# Mutational analysis of a minibinder designed against NusA

The target is the probable transcription termination protein NusA from a Thermoproteota archaeon.

Target sequence: MKKGINFSNIELEFLSIFELTTSVKAKDCIIDDNFNRVIFLVEPKYVGLAIGKKGENIQLLKKIIKKDAEIIPYYEEPVELIKSCFSPFEIRDAKIITSPKGNKVALVYVDPEIKAKVIGYRGKNVVRARMVLNRYFDISNVIVV

Starting minibinder sequence: METLWEILNKLSGEEAQEILDYFVEKYAKEKGIKASEITNPEELLDFIEKEEDEIDKEIEKLQ

Here is the predicted structure of the unmutated complex.
């Protein structure tokens, strides 16, 4: 967990808009220009409130920021955060392994039939997981097996 | 400087996973098992990291 987080001006802007549109204070946000999205980390108990009835809050947020907006429930436990990053897809198992060269890598075990959906179009979901896990746990990469 | 994993992160997620799938299957073939039967993830990561030169060649094929 990052203590004493310093947010850039653009991050502060997205966090402020998030709170204004959802009535929920996000813990963090991650800007992903390659997929034109902002990923918001939110306490699990507030995820539904942040989304709003029939998604009304998140749809308003998307219109205001002119980007896609994704909400990830935050967990301090690393394996729970991994599973959160791939919701709503079912993850059979997840492991964090330190390679012999000292790199931390997340292995995510899925049913082969859903592997492509878990990875997402152009790797969208894997990239989201990598960005979140790197930010909080110094995990170098994610392998979907 | 840059680790193998940092280099892979510069690729699209789909490209990086395609390369990783190639080496996972190569590892499984060398062990005489299916990829779904891999139970030693630390050995798998060691294998991937030792294939650094071949990973670079596979990256060049995507470009």
């Amino acid at each position: 967990m990052k203590k004493g987080i310093n947010f850039s001006n653009i991050e502060l802007e997205f966090l402020s808009i998030f709170e204004l549109t959802t009535s929920v204070k996000a813990k963090d946000c991650i800007i992903d220009d390659n997929f034109n999205r902002v990923i918001f980390l939110v306490e699990p108990k507030y995820v539904g409130l942040a989304i709003g009835k029939k998604g009304e809050n998140i749809q308003l947020l998307k219109k205001i920021i002119k980007k896609d907006a994704e909400i990830i429930p935050y967990y301090e436990e690393p394996v729970e955060l991994i599973k959160s990053c791939f919701s709503p897809f079912e993850i059979r198992d997840a492991k964090i392994i330190t390679s012999p060269k000292g790199n931390k890598v997340a292995l995510v075990y899925v049913d082969p039939e859903i592997k492509a959906k878990v990875i997402g179009y152009r790797g969208k979901n894997v990239v989201r997981a990598r960005m979140v896990l790197n930010r909080y746990f110094d995990i170098s990469n994610v392998i979907v097996v | 400087m840059e680790t193998l994993w940092e280099i892979l992160n510069k690729l699209s997620g789909e490209e990086a996973q395609e390369i990783l799938d190639y080496f996972v299957e190569k590892y499984a073939k060398e062990k005489g098992i299916k990829a779904s039967e891999i139970t030693n993830p630390e050995e798998l990561l060691d294998f991937i990291e030792k294939e650094e030169d071949e990973i670079d060649k596979e990256i060049e094929k995507l470009q």

All structures and binding effects described here are computed predictions, and none has been measured.

## 1. N9→P, E14→L and Q17→R

Together, the binder mutations N9→P, E14→L and Q17→R are expected to hurt binding relative to the starting design, which remains the reference, meaning the best design so far. In the reference, N9 of helix 1 hydrogen-bonds to target R130, N141 and the S140 backbone. In helix 2, E14 rests against target R122, while Q17 contacts target I119 and hydrogen-bonds to the V144 backbone.

The mutant cannot be placed reliably on NusA. Proline may disturb helix 1, and the other mutations make the binder more positive near a target arginine, but their effects cannot be separated.

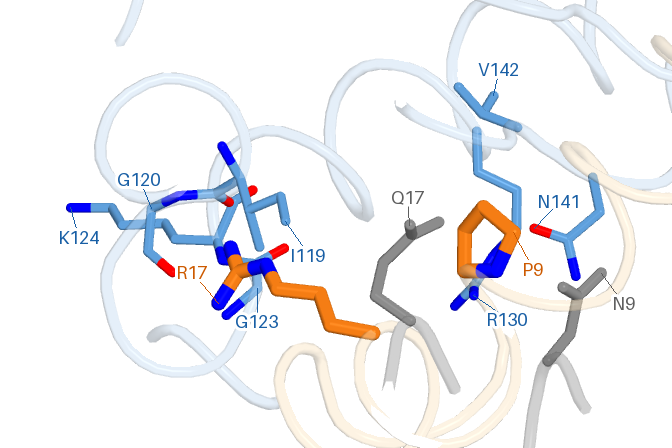
Q17→R and N9→P overlaid on the earlier design's pose, with old side chains in gray, new ones in orange and target residues, including I119, R130 and N141, in blue. The close-ups each come from a single predicted structure, whose polar contacts are dashed; the description keeps to bonds found in a majority of the models.

## 2. E14→W

With E14→W alone, computed binding goes down. The glutamate lies against R122 in a target loop, whereas the tryptophan mutant has no dependable bound arrangement. Losing a negative charge beside the arginine, adding a bulky ring, or both could be responsible. The reference keeps E14.

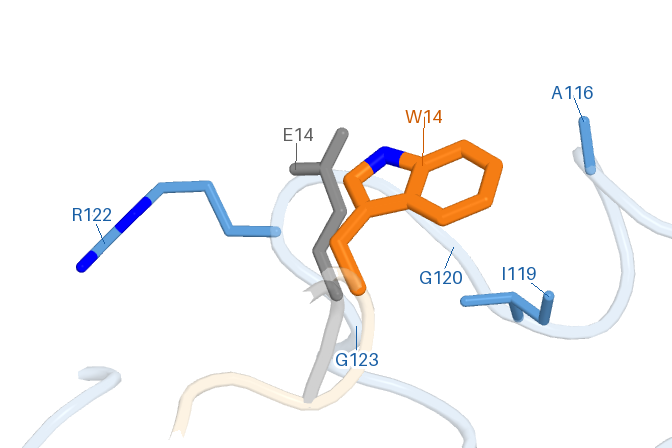
E14→W beside target I119, R122 and G123.

## 3. L20→F

The mutation L20→F leaves predicted binding about the same and is not adopted. L20, in helix 2, makes a hydrophobic contact with I143 on a target strand. Phenylalanine might serve equally well there, although the mutant's position on the target is too uncertain to show it.

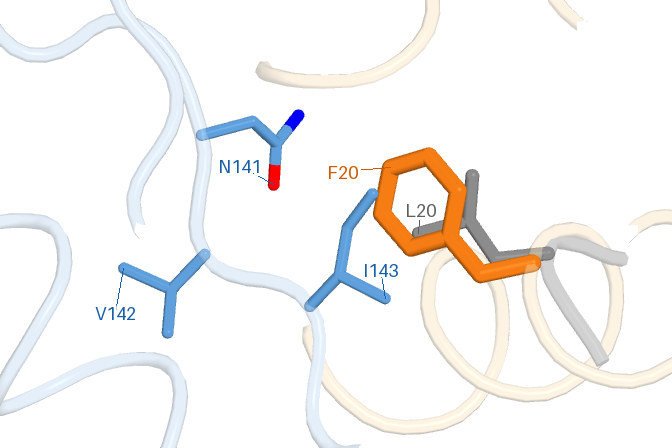
L20→F with target N141, V142 and I143.

## 4. S36→N

The loop mutation S36→N is predicted to boost binding, and this mutant becomes the reference. Serine has no persistent target contact, and asparagine only grazes target R92, Y109 and P112.

The clearer changes lie elsewhere: binder E14 gains a backbone-to-backbone hydrogen bond with target R122, and the backbone of binder I38 bonds to target Y109. The benefit may therefore be indirect, arising from how the loop seats the binder.

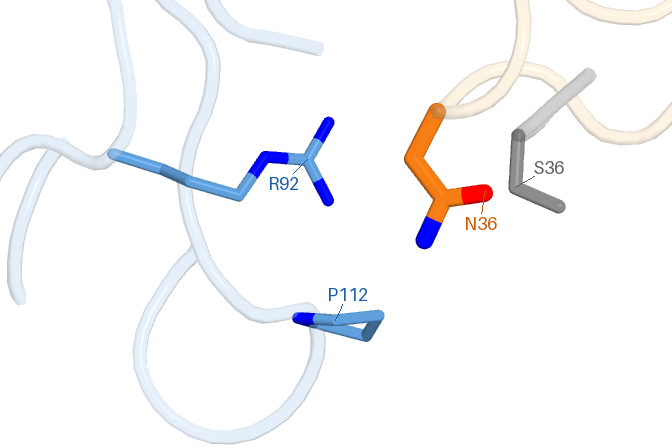
S36→N near target R92 and P112.

## 5. Q17→E and L45→F

A mutant carrying Q17→E and L45→F is far less likely to bind, by the model, and is set aside. In the reference, Q17 touches target I119 and hydrogen-bonds to the V144 backbone, while L45 of helix 3 sits on target strand residues I97, S99 and V105.

No reliable complex emerges for the mutant. Glutamate lacks the hydrogen-bond donor of glutamine, and phenylalanine may crowd the strand surface, so either could be at fault.

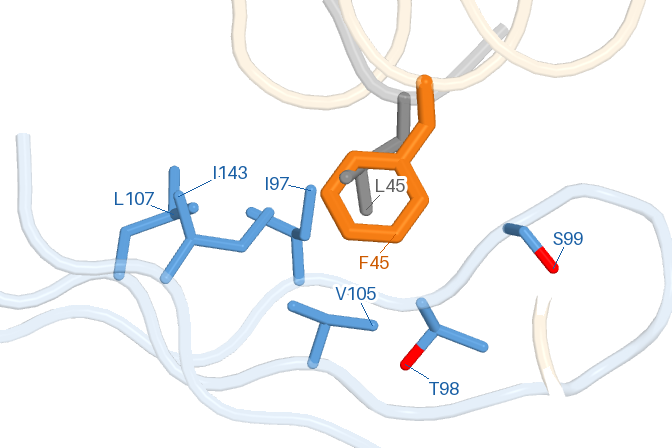
L45→F among target I97, S99, V105 and L107.

## 6. E14→D, A16→S and E42→Y

Computed binding goes up with E14→D, A16→S and E42→Y, and all three enter the reference. D14 retains the negative charge and the contact with target R122, and its shorter side chain hydrogen-bonds to the backbone of R122 and G123. S16 brushes target R130 and N141, where alanine has no lasting contact.

In helix 3, Y42 keeps the contact with target I97 and extends to P100, nonpolar partners that plausibly suit a ring better than a carboxylate. Binder P41 also reaches target L107. No single mutation can be credited with the gain.

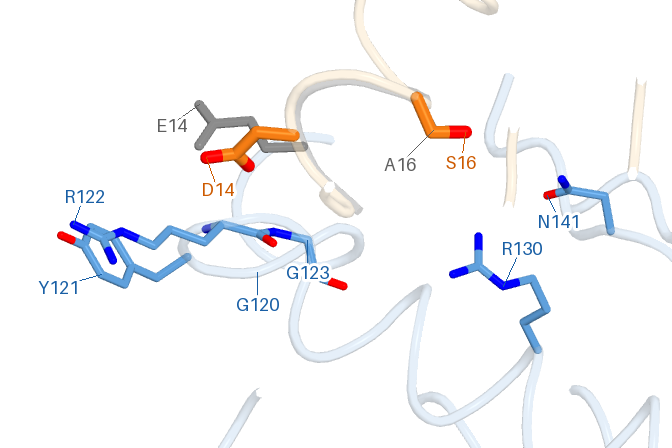
E14→D and A16→S with target R122, G123, R130 and N141.

## 7. N9→A

On its own, N9→A is expected to help binding, and it is carried forward. Alanine gives up the asparagine's side-chain hydrogen bonds to target R130, N141 and the S140 backbone, but still lies against R130 and bonds to it through its own backbone. Nearby, the backbone of binder W5 gains a hydrogen bond to target N141, and binder T3 meets target N103.

A small residue that favors helices may let helix 1 settle more snugly. A side chain that makes hydrogen bonds is thus not necessarily the best occupant of its site.

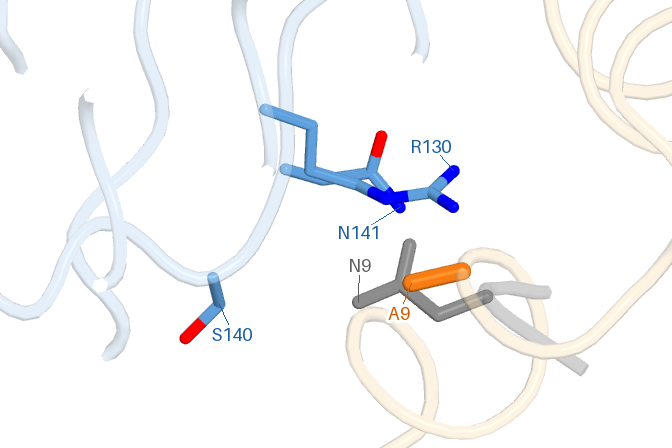
N9→A facing target R130, S140 and N141.

## 8. L20→V

The substitution L20→V is predicted to diminish binding, so leucine stays. Valine still touches target I143, and binder L45 adds a contact with target L107, so the contacts do not explain the decline. Since phenylalanine is roughly neutral here, valine's shorter reach or weaker preference for helices is a possible cause.

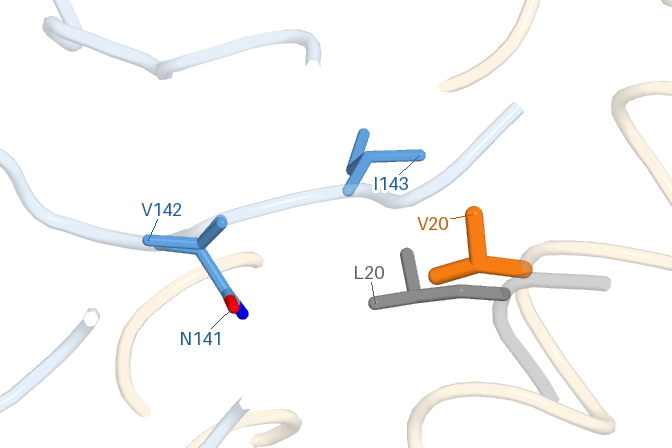
L20→V next to target N141, V142 and I143.

## 9. T3→S and A35→P

With the loop mutations T3→S and A35→P, the design is more likely to bind, by the model, and becomes the reference. S3 hydrogen-bonds to target N103, which threonine simply leans on. P35, like the alanine it replaces, only skims target V145, and binder L44 gains a contact with target L107. The new polar bond, a loop stiffened by proline, or both may account for the result.

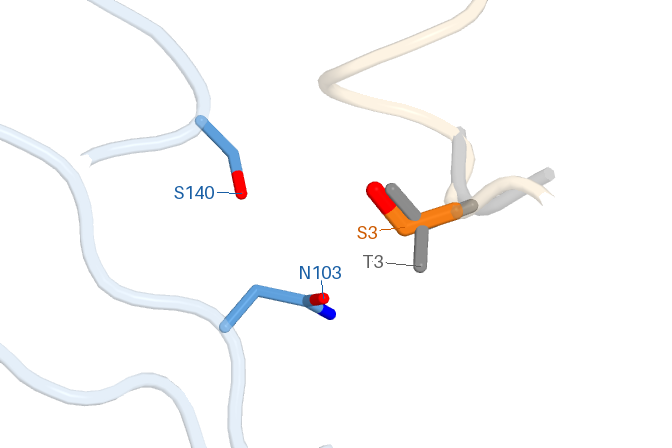
T3→S with target N103 and S140.

## 10. N36→Y, D46→K and E49→D

Combining N36→Y, D46→K and E49→D sends computed binding sharply down, and none is kept. Y36 preserves the backbone hydrogen bond to target R92 and the contact with P112, and K46 still rests on target P100. D49 stays bonded to target S99 and K101 but loses the glutamate's hydrogen bond to N103.

Elsewhere, new hydrogen bonds form to target R130 and V144, while binder W5, A9 and L44 lose their packing against target S140, R130 and L107, respectively. The shortened acid and the positive charge introduced near target K101 are plausible causes, though neither is tested alone.

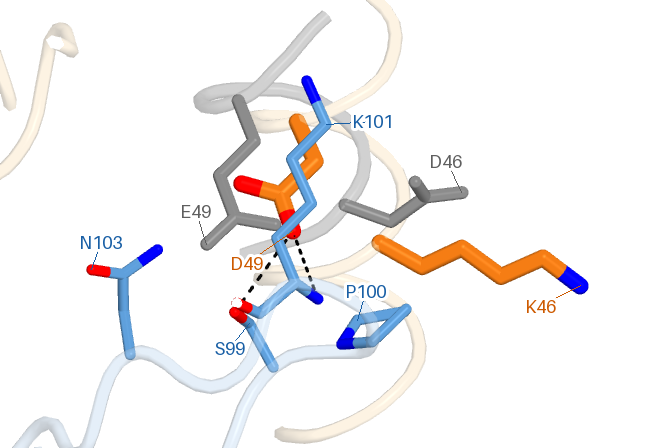
E49→D and D46→K along target S99, P100, K101 and N103.

## 11. L20→V, P41→W and Y42→H

The set L20→V, P41→W and Y42→H is expected to hurt binding severely, leaving the reference unchanged. V20 still meets target I143. In helix 3, W41 exchanges proline's contact with target I97 for L107, Y109 and V145, and H42 keeps target I97 but loses P100.

Binder Q17 and N36 gain hydrogen bonds, but I38 loses its bond to target Y109 and L44 parts from target L107. The large indole may displace its neighbors, although L20→V is unfavorable alone and Y42→H may also contribute.

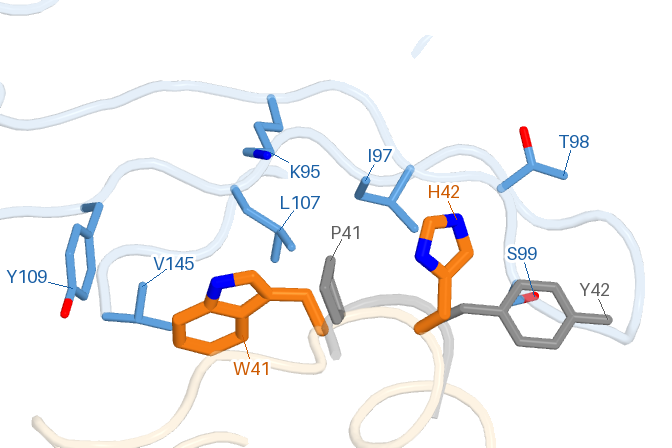
P41→W and Y42→H with target I97, L107, Y109 and V145.

## 12. W5→T, Y42→W and L44→V

Introducing W5→T, Y42→W and L44→V is predicted to diminish binding greatly, and the mutant is discarded. In the reference, W5 of helix 1 spans target N103, V105, S140, N141 and I143. Binder Y42 covers target I97 and P100, and binder L44 meets target L107.

The model finds no convincing placement for the mutant. Threonine could hardly cover the same surface as tryptophan, but the accompanying mutations prevent a firm assignment.

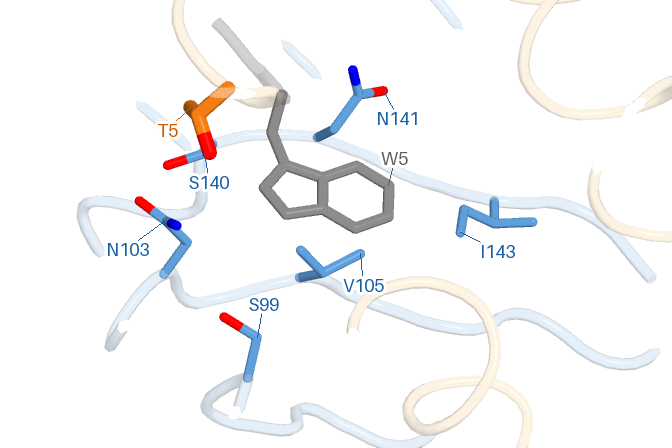
W5→T superimposed on the earlier design's pose, with target N103, V105, N141 and I143.

## 13. W5→E

The single mutation W5→E makes the design far less likely to bind, by the model, so W5 is retained. The tryptophan's broad contact gives way to a complex too uncertain to interpret. This mutant isolates position 5, and suggests that the patch around target V105 and I143 needs a large nonpolar surface, which neither glutamate nor threonine supplies.

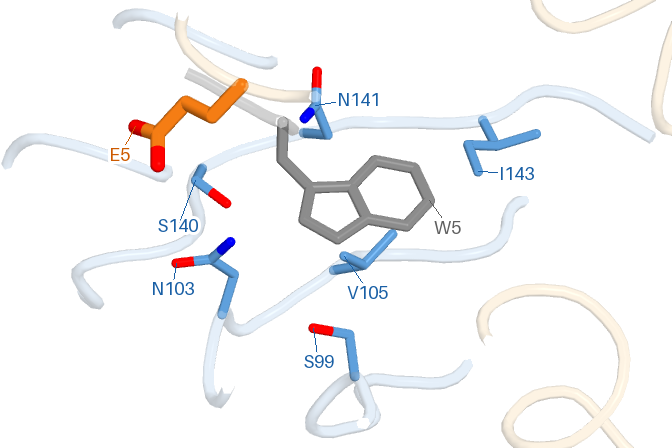
W5→E amid target N103, V105, S140, N141 and I143.

## 14. P41→L

Computed binding goes down steeply with P41→L, which is not carried forward. Proline touches target I97, whereas leucine also reaches K95 and L107, and binder Q17 gains contacts with target V126, V142 and V144. However, binder N36, Y42 and L44 lose their packing against target P112, I97 and L107, respectively.

As with tryptophan, a larger side chain at position 41 seems to make its own contacts at the expense of its neighbors.

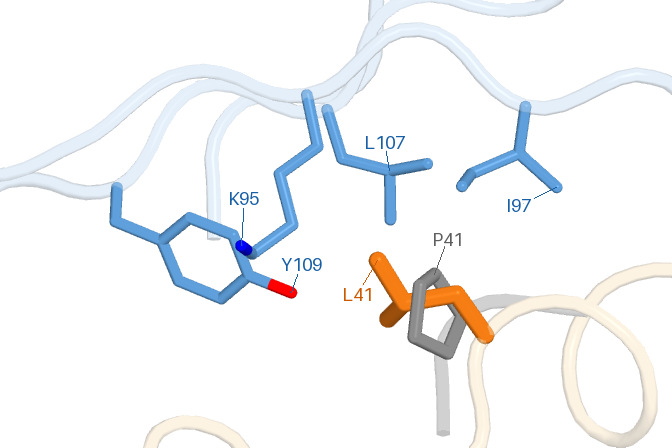
P41→L opposite target K95, I97, L107 and Y109.

## 15. A9→W and D14→M

The pair A9→W and D14→M is expected to hurt binding greatly, and the reference stands. There, A9 lies against target R130 and D14 against target R122, but the mutant's contacts cannot be assigned with confidence. Tryptophan may not fit where alanine does, and methionine removes the acid beside an arginine. Both readings agree with earlier mutants, though neither is isolated here.

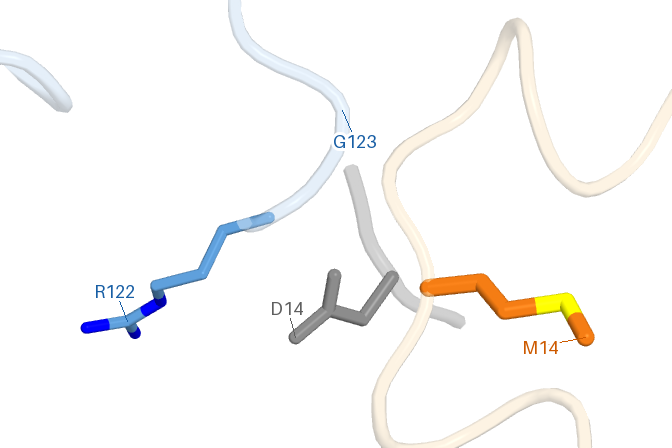
D14→M laid over the earlier design's pose, beside target R122 and G123.

## 16. P41→G and D56→L

Together, P41→G and D56→L are predicted to boost binding, and both are kept. Where proline rests on target I97, glycine makes only glancing contact with I97 and L107. Binder Y42 shifts from target I97 to S99 while staying on P100. Position 56, further along helix 3, has no sustained target contact as either residue.

Removing the side chain at position 41 may let the helix seat better, consistent with the leucine and tryptophan mutants. An effect of L56 on the helix itself cannot be excluded.

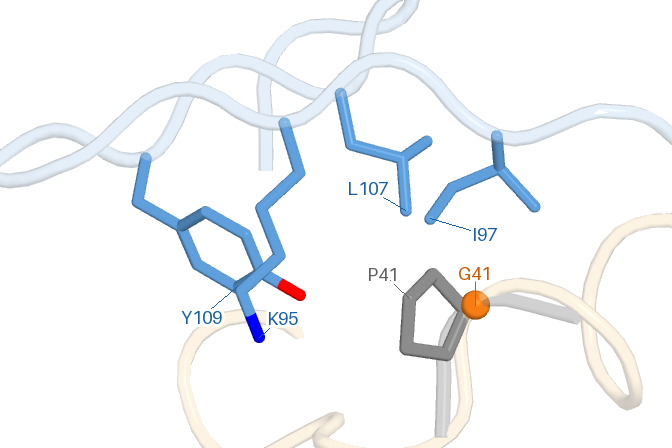
P41→G with target K95, I97, L107 and Y109.

## The final design and what NusA favors

Mutant 16 is the best design overall, with predicted binding far above that of the start. It carries T3→S, N9→A, E14→D, A16→S, A35→P, S36→N, P41→G, E42→Y and D56→L.

Final sequence: MESLWEILAKLSGDESQEILDYFVEKYAKEKGIKPNEITNGYELLDFIEKEEDEILKEIEKLQ

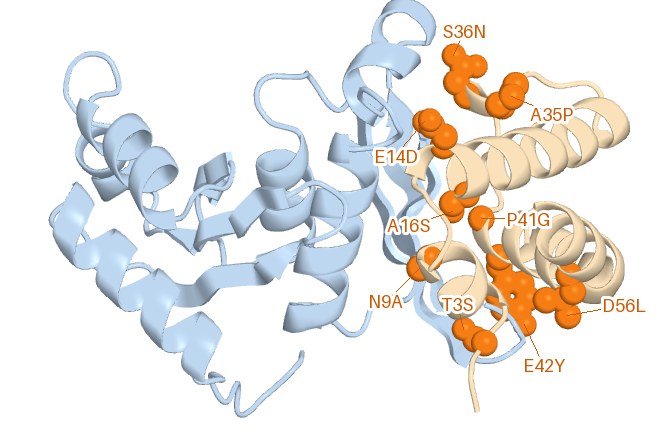
The whole final complex, with the target in pale blue, the binder in pale orange and side chains that differ from the start as orange spheres.

The predictions favor a binder that covers the target's strands with nonpolar side chains. A large aromatic at position 5 spans target V105 and I143, and leucines at 20, 44 and 45 cover target I143, L107, I97 and V105. Binder Y42, adopted alongside other mutations, extends this surface to target P100. Small residues are preferred at positions 9 and 41, with the evidence more direct for A9 than for G41.

Polar contacts complete the modelled interface. Binder D14 meets target R122, binder D21 and E52 form salt bridges with target K115 and K101, respectively, and binder E49 hydrogen-bonds to target S99 and N103. Binder Q17 rests on target I119, while the loop bearing N36 and I38 engages target P112 and Y109.

The predictions most directly disfavor an acid at position 5, tryptophan at 14, valine at 20 and leucine at 41. Combined mutants also caution, less certainly, against proline or tryptophan at 9, other nonpolar residues at 14, a charge at 17, phenylalanine at 45, lysine at 46 and a shorter acid at 49.